# Reading a minibinder interface on mannitol-1-phosphate 5-dehydrogenase, edit by edit

A phenylalanine on one of the target's helices is the landmark of this site, with nonpolar side chains around it and a lysine and an aspartate farther along the helix. The target is mannitol-1-phosphate 5-dehydrogenase from Enterobacteriaceae, possibly just one domain of it, and the binder was a 65-residue, three-helix minibinder. All structures and binding outcomes here were predicted by computer, and none was measured.

Target sequence: MKALHFGAGNIGRGFIGKLLADAGIQLTFADVNQVVLDALNARHSYQVHVVGETEQVDTVSGVNAVSSIGDDVVDLIAQVDLVTTAVGPVVLERIAPAIAKGLVKRKEQGNESPLNIIACENMVRGTTQLKGHVMNALPEDAKAWVEEHVGLSIPPLTASCRLRLLQPTIRWK

Starting binder: SEAMMQKVIKAIGRFYYLQNVKSEFANSEGKSEEERQALRDEIEALKKEIIEVSGDESFKSILNQ

This is the structural model for those sequences.
């Protein structure tokens, strides 16, 4: 199982990356910060430092990184099982065209494997906003295919994850 | 597997909501002590839920930040 995570900052690495890696998911980060990209790709690991009464240091391993600008994220979206984002509201709009291109490439390759896309954003209905941006960037003839094969699920602020979030052809109603 | 994906999605959603409630508490200076205590109780309940869903006690320290 493979995942692409947009946003290699503190939340992306400290919680989301650890959660995904501990689940045995092959994780690639996407970011624009070349210092972070180079560090992740030099070691394929990073440490999560939690300081309190005692220091806890967790190592997350088996990771790599790509620029969120360019074709690498497009290629990955065509192949992965999960896309997550922790980039903030302005950057959500900026990554949507690349996500749309990746979904078109996924369709052209005949990859009908389910894909879940989750915006892990500190904003109301972040995945709904991301869906709007992605659908606006899609060519008209790809929209029906994306609705069928891609779960743009909303992890609501108060709602639990439900079985319907794992069924990309069935939306929350 | 599907069960693993469900746990991942749920844990992410609860973590995201936890950050929002922490922010609300940090901005609660003008609220009553009853309202502030309710926010603290919700924060602790969310931390426990995330650990339970993830099955990973190592998140305890991470969630306390």
């Amino acid at each position: 199982m493979k995942a692409l995570h947009f946003g290699a900052g503190n939340i992306g690495r400290g919680f989301i990356g650890k959660l995904l890696a501990d689940a045995g998911i092959q994780l690639t980060f996407a970011d624009v910060n070349q210092v972070v990209l180079d560090a992740l790709n030099a070691r394929h690991s990073y440490q999560v430092h939690v300081v309190g009464e005692t220091e806890q240091v967790d190592t997350v391993s088996g990771v790599n990184a790509v620029s969120s600008i360019g074709d690498d994220v497009v290629d990955l979206i065509a192949q992965v099982d999960l896309v997550t984002t922790a980039v903030g509201p302005v950057v959500l709009e900026r990554i949507a065209p690349a996500i749309a291109k990746g979904l078109v490439k996924r369709k052209e390759q005949g990859n009908e494997s389910p894909l879940n896309i989750i915006a892990c954003e500190n904003m109301v209905r972040g995945t709904t906003q991301l869906k709007g941006h992605v659908m606006n960037a899609l060519p008209e003839d790809a929209k029906a295919w994306v609705e069928e094969h891609v779960g743009l699920s909303i992890p609501p602020l108060t709602a639990s994850c439900r079985l319907r979030l794992l069924q990309p052809t069935i939306r929350w109603k | 597997s599907e069960a693993m994906m469900q746990k991942v999605i749920k844990a992410i959603g609860r973590f995201y909501y936890l950050q929002n409630v922490k922010s609300e508490f940090a901005n609660s200076e003008g609220k009553s002590e009853e309202e502030r205590q309710a926010l603290r109780d919700e924060i602790e309940a969310l931390k426990k839920e995330i650990i339970e869903v993830s099955g990973d006690e190592s998140f305890k320290s991470i969630l306390n930040q």

Each trial edited the template, meaning the best design up to that point, and was compared with it. Edits always refer to the binder. Both chains have a Phe15, so watch which one is meant.

## Trial 1: S61H

Binder Ser61, on helix 3, lay against target Val50 and Gln56 and hydrogen-bonded to the latter. With histidine there, predicted affinity was about the same, and the template stayed. His61 touched both residues but lost the hydrogen bond, and the pose shifted. That bond was probably dispensable.

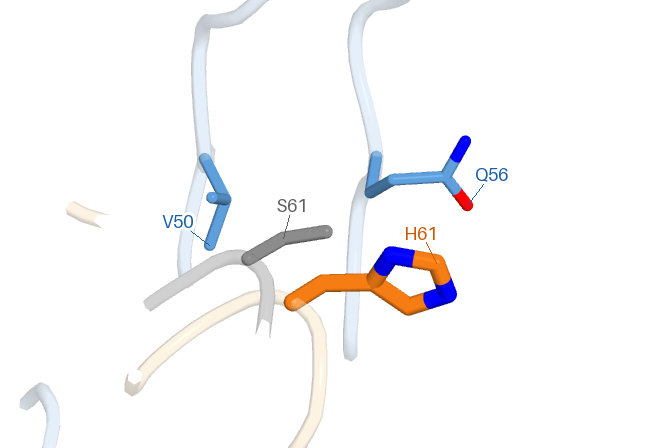
S61H beside target Val50 and Gln56, with the old side chain gray, the new one orange and target residues blue. Here and below, any dashes link polar atoms that lie close in one sampled model; the text counts only contacts that most of the models share.

## Trial 2: I50F and D56K

Binder Ile50, on helix 2, rested on target Phe15, while loop residue Asp56 formed a salt bridge with target Lys18 and sat near the like charge of Asp22. The pair was predicted to weaken binding and was dropped. In a shifted pose, Phe50 still met target Phe15, and Lys56 touched Asp22 without forming a salt bridge. Losing the pairing with Lys18 may have been the cost, but the larger ring could also have contributed.

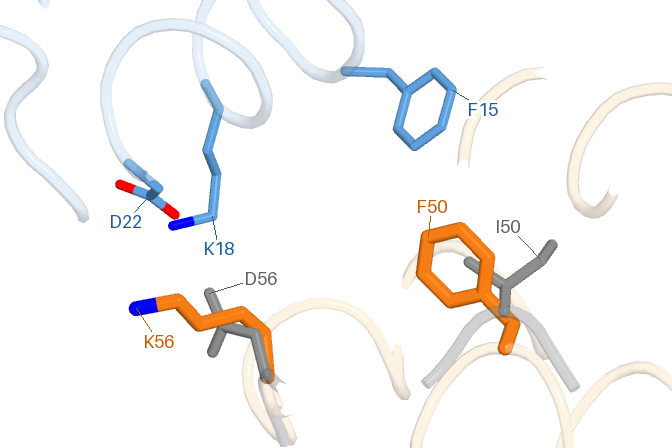
D56K and I50F with target Phe15, Lys18 and Asp22.

## Trial 3: F59D

Binder Phe59, on helix 3, nestled against target Phe15, Lys18 and Leu19. The aspartate variant was predicted to bind far more weakly and was discarded. It could not be placed reliably on the target. Although a lysine was nearby, a short, charged side chain was likely a poor substitute for a ring covering so much nonpolar surface.

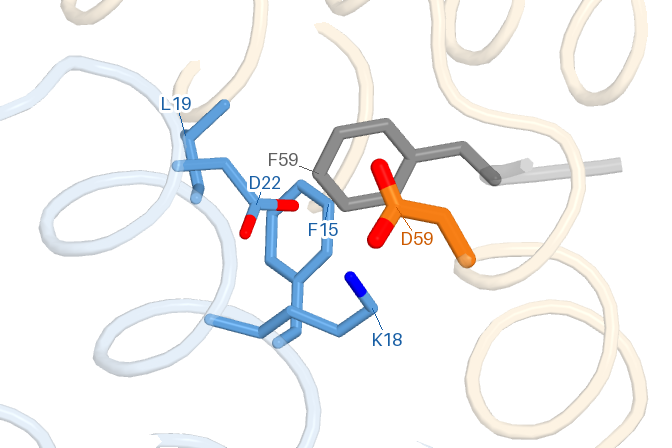
F59D with target Phe15, Lys18, Leu19 and Asp22.

## Trial 4: M5L and F59M

Binder Met5, on helix 1, touched target Met1 and Leu82, and Phe59 covered the Phe15, Lys18 and Leu19 patch. Together these edits left predicted affinity essentially unchanged, so neither was kept. Leu5 contacted target Leu82 and Asn116, while Met59 held Phe15 and Lys18 but let go of Leu19. Long, flexible and nonpolar, methionine seemed able to stand in for the ring, though it was never tried alone.

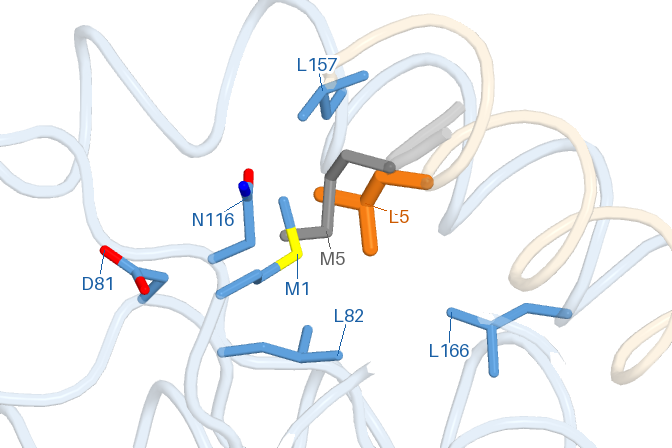
M5L with target Met1, Asp81, Leu82, Asn116, Leu157 and Leu166.

## Trial 5: E2D

Binder Glu2, near the start of helix 1, had no lasting contact with the target. Shortening it to aspartate made no real difference to predicted binding, and the template stood. Asp2 found no steady partner either, as might be expected of a conservative swap outside the interface.

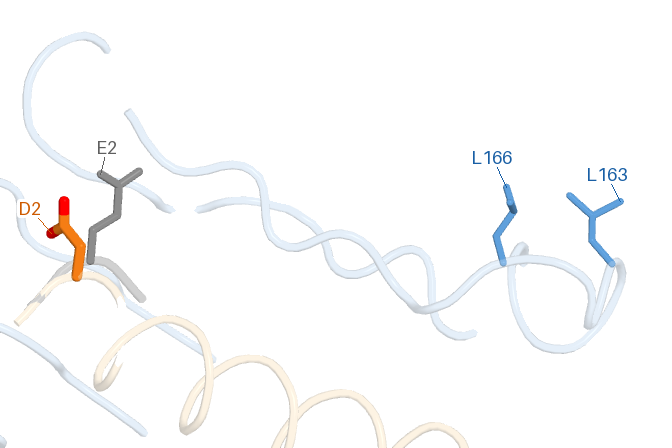
E2D with target Leu163 and Leu166.

## Trial 6: E2V and Y16F

The uninvolved Glu2 changed along with binder Tyr16, which lay on helix 1 against target Cys120, Glu121 and Met123. The variant was predicted to bind about as tightly as the template and was not adopted. Val2 stayed out of contact. As the pose moved, Phe16 kept Cys120 and Glu121 and exchanged Met123 for Ile11 and Ile16, suggesting that the tyrosine hydroxyl was not essential.

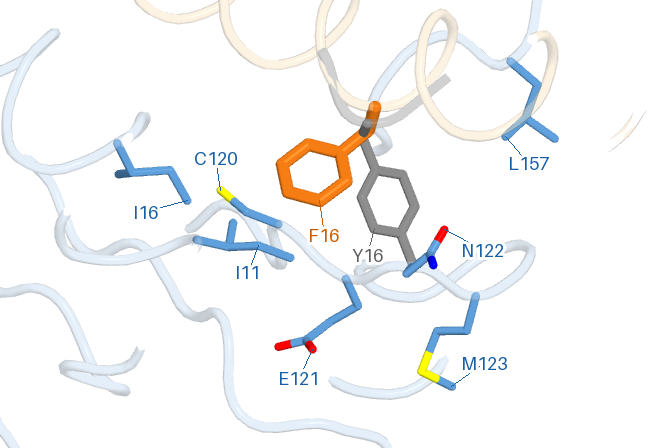
Y16F with target Ile11, Ile16, Cys120, Glu121, Asn122, Met123 and Leu157.

## Trial 7: F15I and S58Y

Binder Phe15, on helix 1, pressed against target Ile11 and Phe15. Binder Ser58, on helix 3, hydrogen-bonded to target Lys18 and made a backbone hydrogen bond with Gln56. Predicted affinity was much lower with these edits, which were set aside. No trustworthy pose emerged. Isoleucine may have filled the ring's space poorly, or tyrosine may have crowded the serine's position, and this trial could not separate the two.

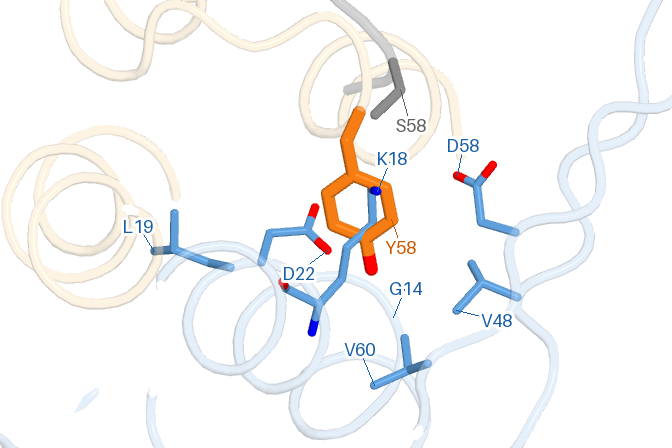
S58Y, laid onto the earlier design's pose, with target Gly14, Lys18, Leu19, Asp22, Val48, Asp58 and Val60.

## Trial 8: S1R and Y17F

Binder Ser1 only grazed target Met1, and Tyr17, on helix 1, had no consistent partner. Predicted affinity stayed roughly level, and the template was retained. The pose shifted, with Arg1 on target Met1 and Phe17 against Leu157, Thr158, Ala159 and Arg162. Meanwhile binder Ser58 and Ser61 lost their hydrogen bonds to target Gln56, so gains and losses may have cancelled.

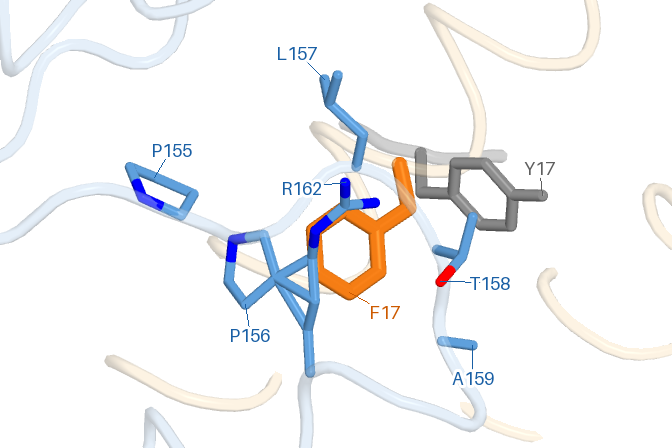
Y17F with target Pro155, Pro156, Leu157, Thr158, Ala159 and Arg162.

## Trial 9: S58D and L63H

Both edits fell on helix 3, where Ser58 bonded to target Lys18 and Gln56, and Leu63 leaned on target Phe15. They were predicted to weaken binding greatly and went no further. The binding pose was too uncertain to yield contacts. Histidine may have been too polar for the surface of target Phe15, or the new aspartate may have been repelled by target Asp58.

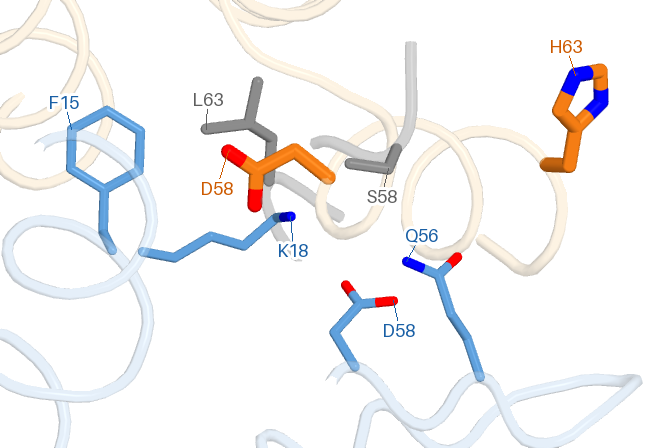
S58D and L63H, laid onto the earlier design's pose, with target Phe15, Lys18, Gln56 and Asp58.

## Trial 10: I12H and F15S

On helix 1, binder Ile12 touched target Leu19 and Cys120, and binder Phe15 touched target Ile11 and Phe15. This variant was predicted to bind much more weakly, leaving the template in place. It had no dependable pose. Making both side chains polar probably stripped the helix of much of its hydrophobic face, though each edit's share was unknown.

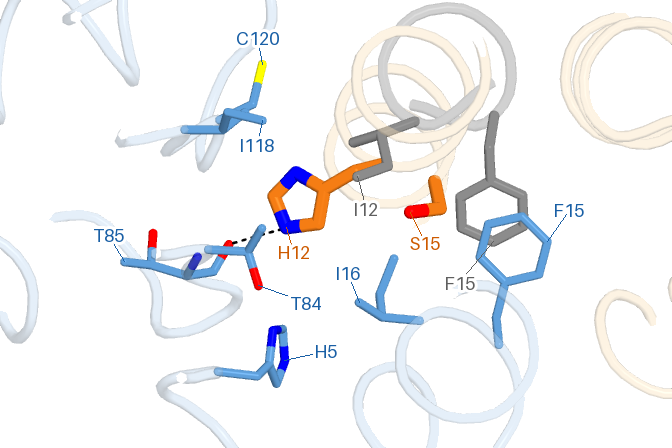
I12H and F15S with target His5, Phe15, Ile16, Thr84, Thr85, Ile118 and Cys120.

## Trial 11: S61N

Binder Ser61 still touched target Val50 and hydrogen-bonded to Gln56. Asparagine was predicted to leave binding about where it was, and serine stayed. Asn61 preserved the hydrogen bond but lost Val50. Taken with the histidine result, this suggested a tolerant position where neither contact was decisive.

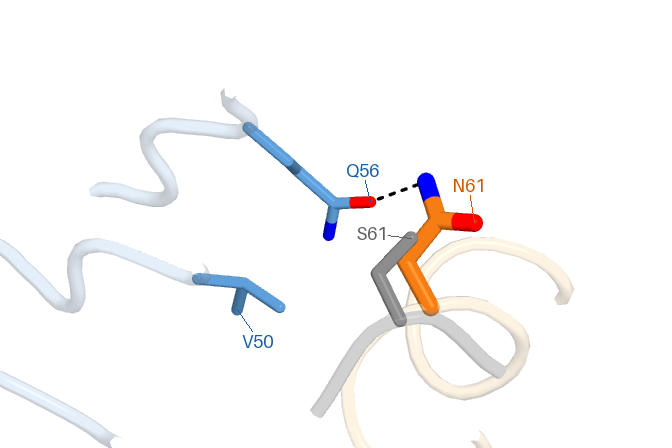
S61N with target Val50 and Gln56.

## Trial 12: M5F and A45L

Binder Met5 sat against target Met1 and Leu82, whereas Ala45, on helix 2, made no regular contact. The pair was predicted to strengthen binding by a large margin and became the template.

Phe5 kept both partners and added target Ile25, while Leu45 had no steady contact. The pose shifted, bringing binder Val8 onto target Leu19 and Leu20 and binder Ile9 from Ile118 to Leu82. Binder Ile12 and Tyr16 both left Cys120. The ring may have filled this nonpolar corner better than methionine or leucine, and leucine at 45 may have steadied the binder's fold. Neither edit was tested alone, so the gain belonged to the pair.

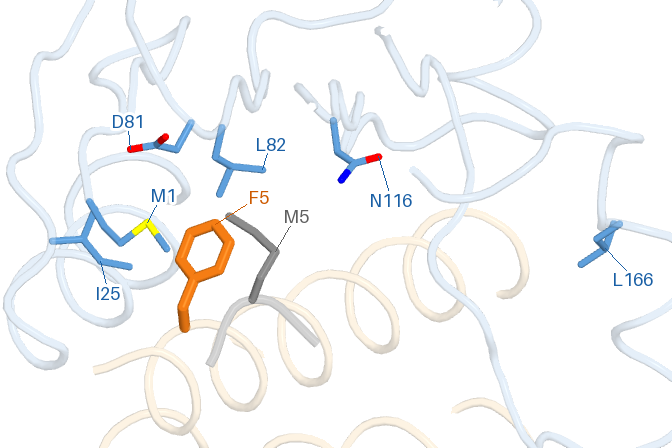
M5F with target Met1, Ile25, Asp81, Leu82, Asn116 and Leu166.

## Trial 13: F59Y

In the new template, binder Phe59 still lay on target Phe15, Lys18 and Leu19. Adding a hydroxyl made predicted affinity far lower, and the edit was rejected. Tyr59 kept those contacts and even hydrogen-bonded to target Asp22 and the backbone of Leu19. However, binder Ile62 lost target Asn10 and Ile11, and binder Gln65 lost its hydrogen bond to Asn10. Accommodating the hydroxyl may have pried the end of helix 3 away.

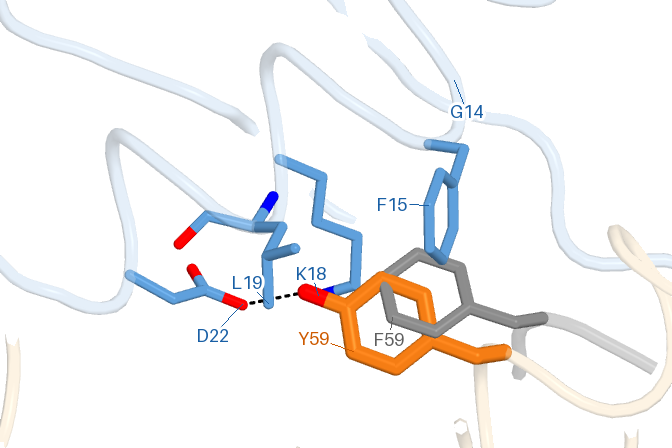
F59Y with target Gly14, Phe15, Lys18, Leu19 and Asp22.

## Trial 14: F59I

Here isoleucine replaced the same binder ring on target Phe15, Lys18 and Leu19. This was predicted to weaken binding sharply, so Phe59 remained. Ile59 reached only target Phe15, and binder Ala11 and Ile12 also lost Leu19. Being nonpolar was apparently not enough, since short, branched isoleucine probably lacked the reach of phenylalanine or methionine.

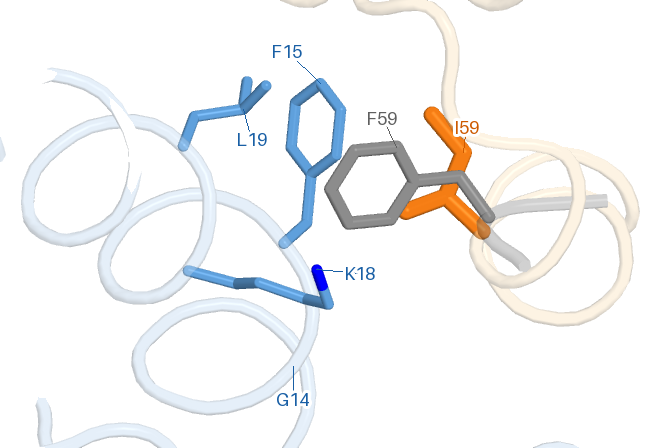
F59I with target Gly14, Phe15, Lys18 and Leu19.

## Trial 15: G13L

Binder Gly13, within helix 1, just brushed target Pro155. With leucine, the design was predicted to bind more tightly, and it became the template. Leu13 settled against target Ile154 and Leu165, and neighboring binder Arg14 gained a hydrogen bond to the backbone of Leu165, though a few other contacts were lost. Leucine likely filled a nonpolar gap, and it also favors a helix more than glycine does.

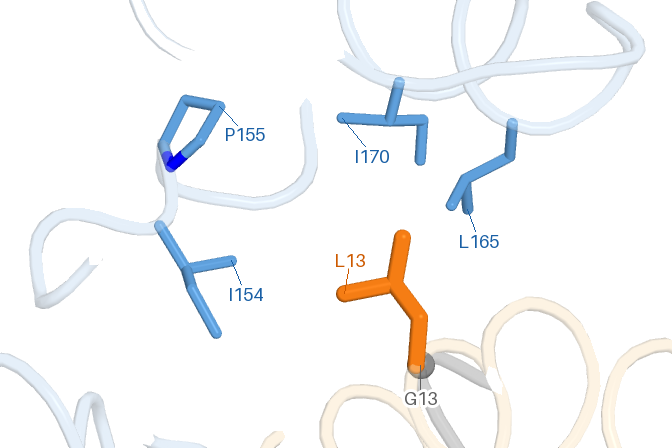
G13L with target Ile154, Pro155, Leu165 and Ile170.

## Trial 16: N20V

Binder Asn20, on helix 1, touched target Val124 and hydrogen-bonded to the backbone of Arg125. Predicted affinity was lower with valine, which was not kept. Val20 contacted Val124 and Leu157, but its side chain could not make the hydrogen bond, and binder Arg14 lost its bond to target Leu165. The extra nonpolar contact apparently did not make up for those losses.

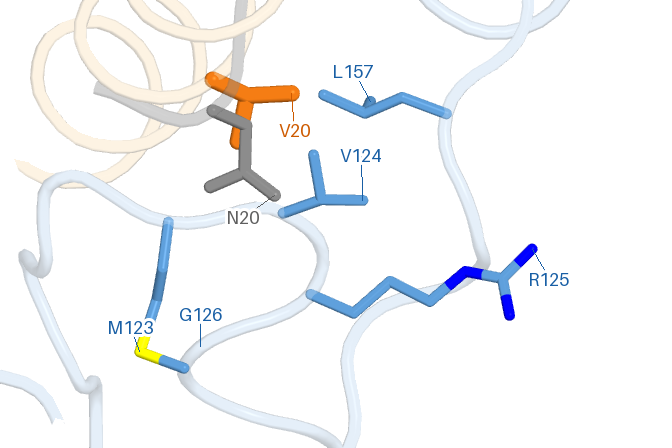
N20V with target Met123, Val124, Arg125, Gly126 and Leu157.

## The resulting design

The best design came from trial 15 and carried M5F, G13L and A45L. It was predicted to bind far more tightly than the starting binder, with a confidently modelled interface.

Final binder: SEAMFQKVIKAILRFYYLQNVKSEFANSEGKSEEERQALRDEIELLKKEIIEVSGDESFKSILNQ

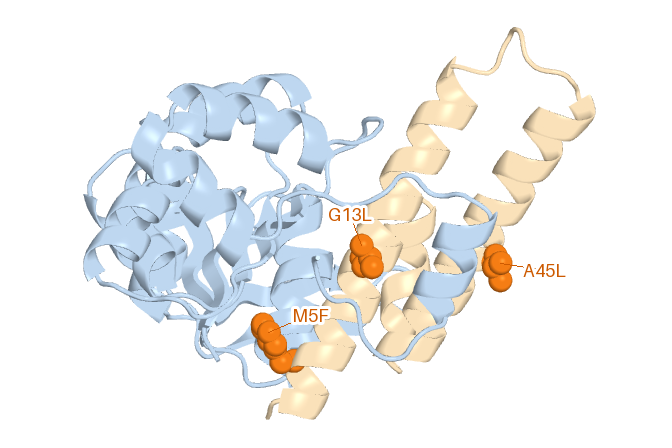
The whole final complex, with the target pale blue, the binder pale orange and the side chains that differ from the start as orange spheres.

## What this target wants from a binder

The predictions favored a continuous nonpolar face on binder helix 1. Phe5 sat among target Met1, Ile25 and Leu82, Val8 and Ile12 covered Leu19 and Leu20, and Leu13 reached Ile154 and Leu165. Binder Phe15, Ile50, Phe59, Ile62 and Leu63 gathered around target Phe15. Position 59 had the clearest preference, for a long, wholly nonpolar side chain: phenylalanine, or possibly methionine.

Around that core, the predictions favored a hydrogen-bonding side chain at binder position 20 and, less certainly, an acid at 56 facing target Lys18. In the final model, binder Glu42 and Glu49 formed salt bridges with target Arg162, which Leu45 also touched, but those bridges were never tested. Positions 2 and 61 tolerated the edits tried.

The predictions argued against aspartate, tyrosine or isoleucine at binder position 59 and valine at 20. They also cautioned against polar residues at 12 and 63, smaller ones at 15, and bulky or acidic ones at 58, although that evidence came only from paired edits.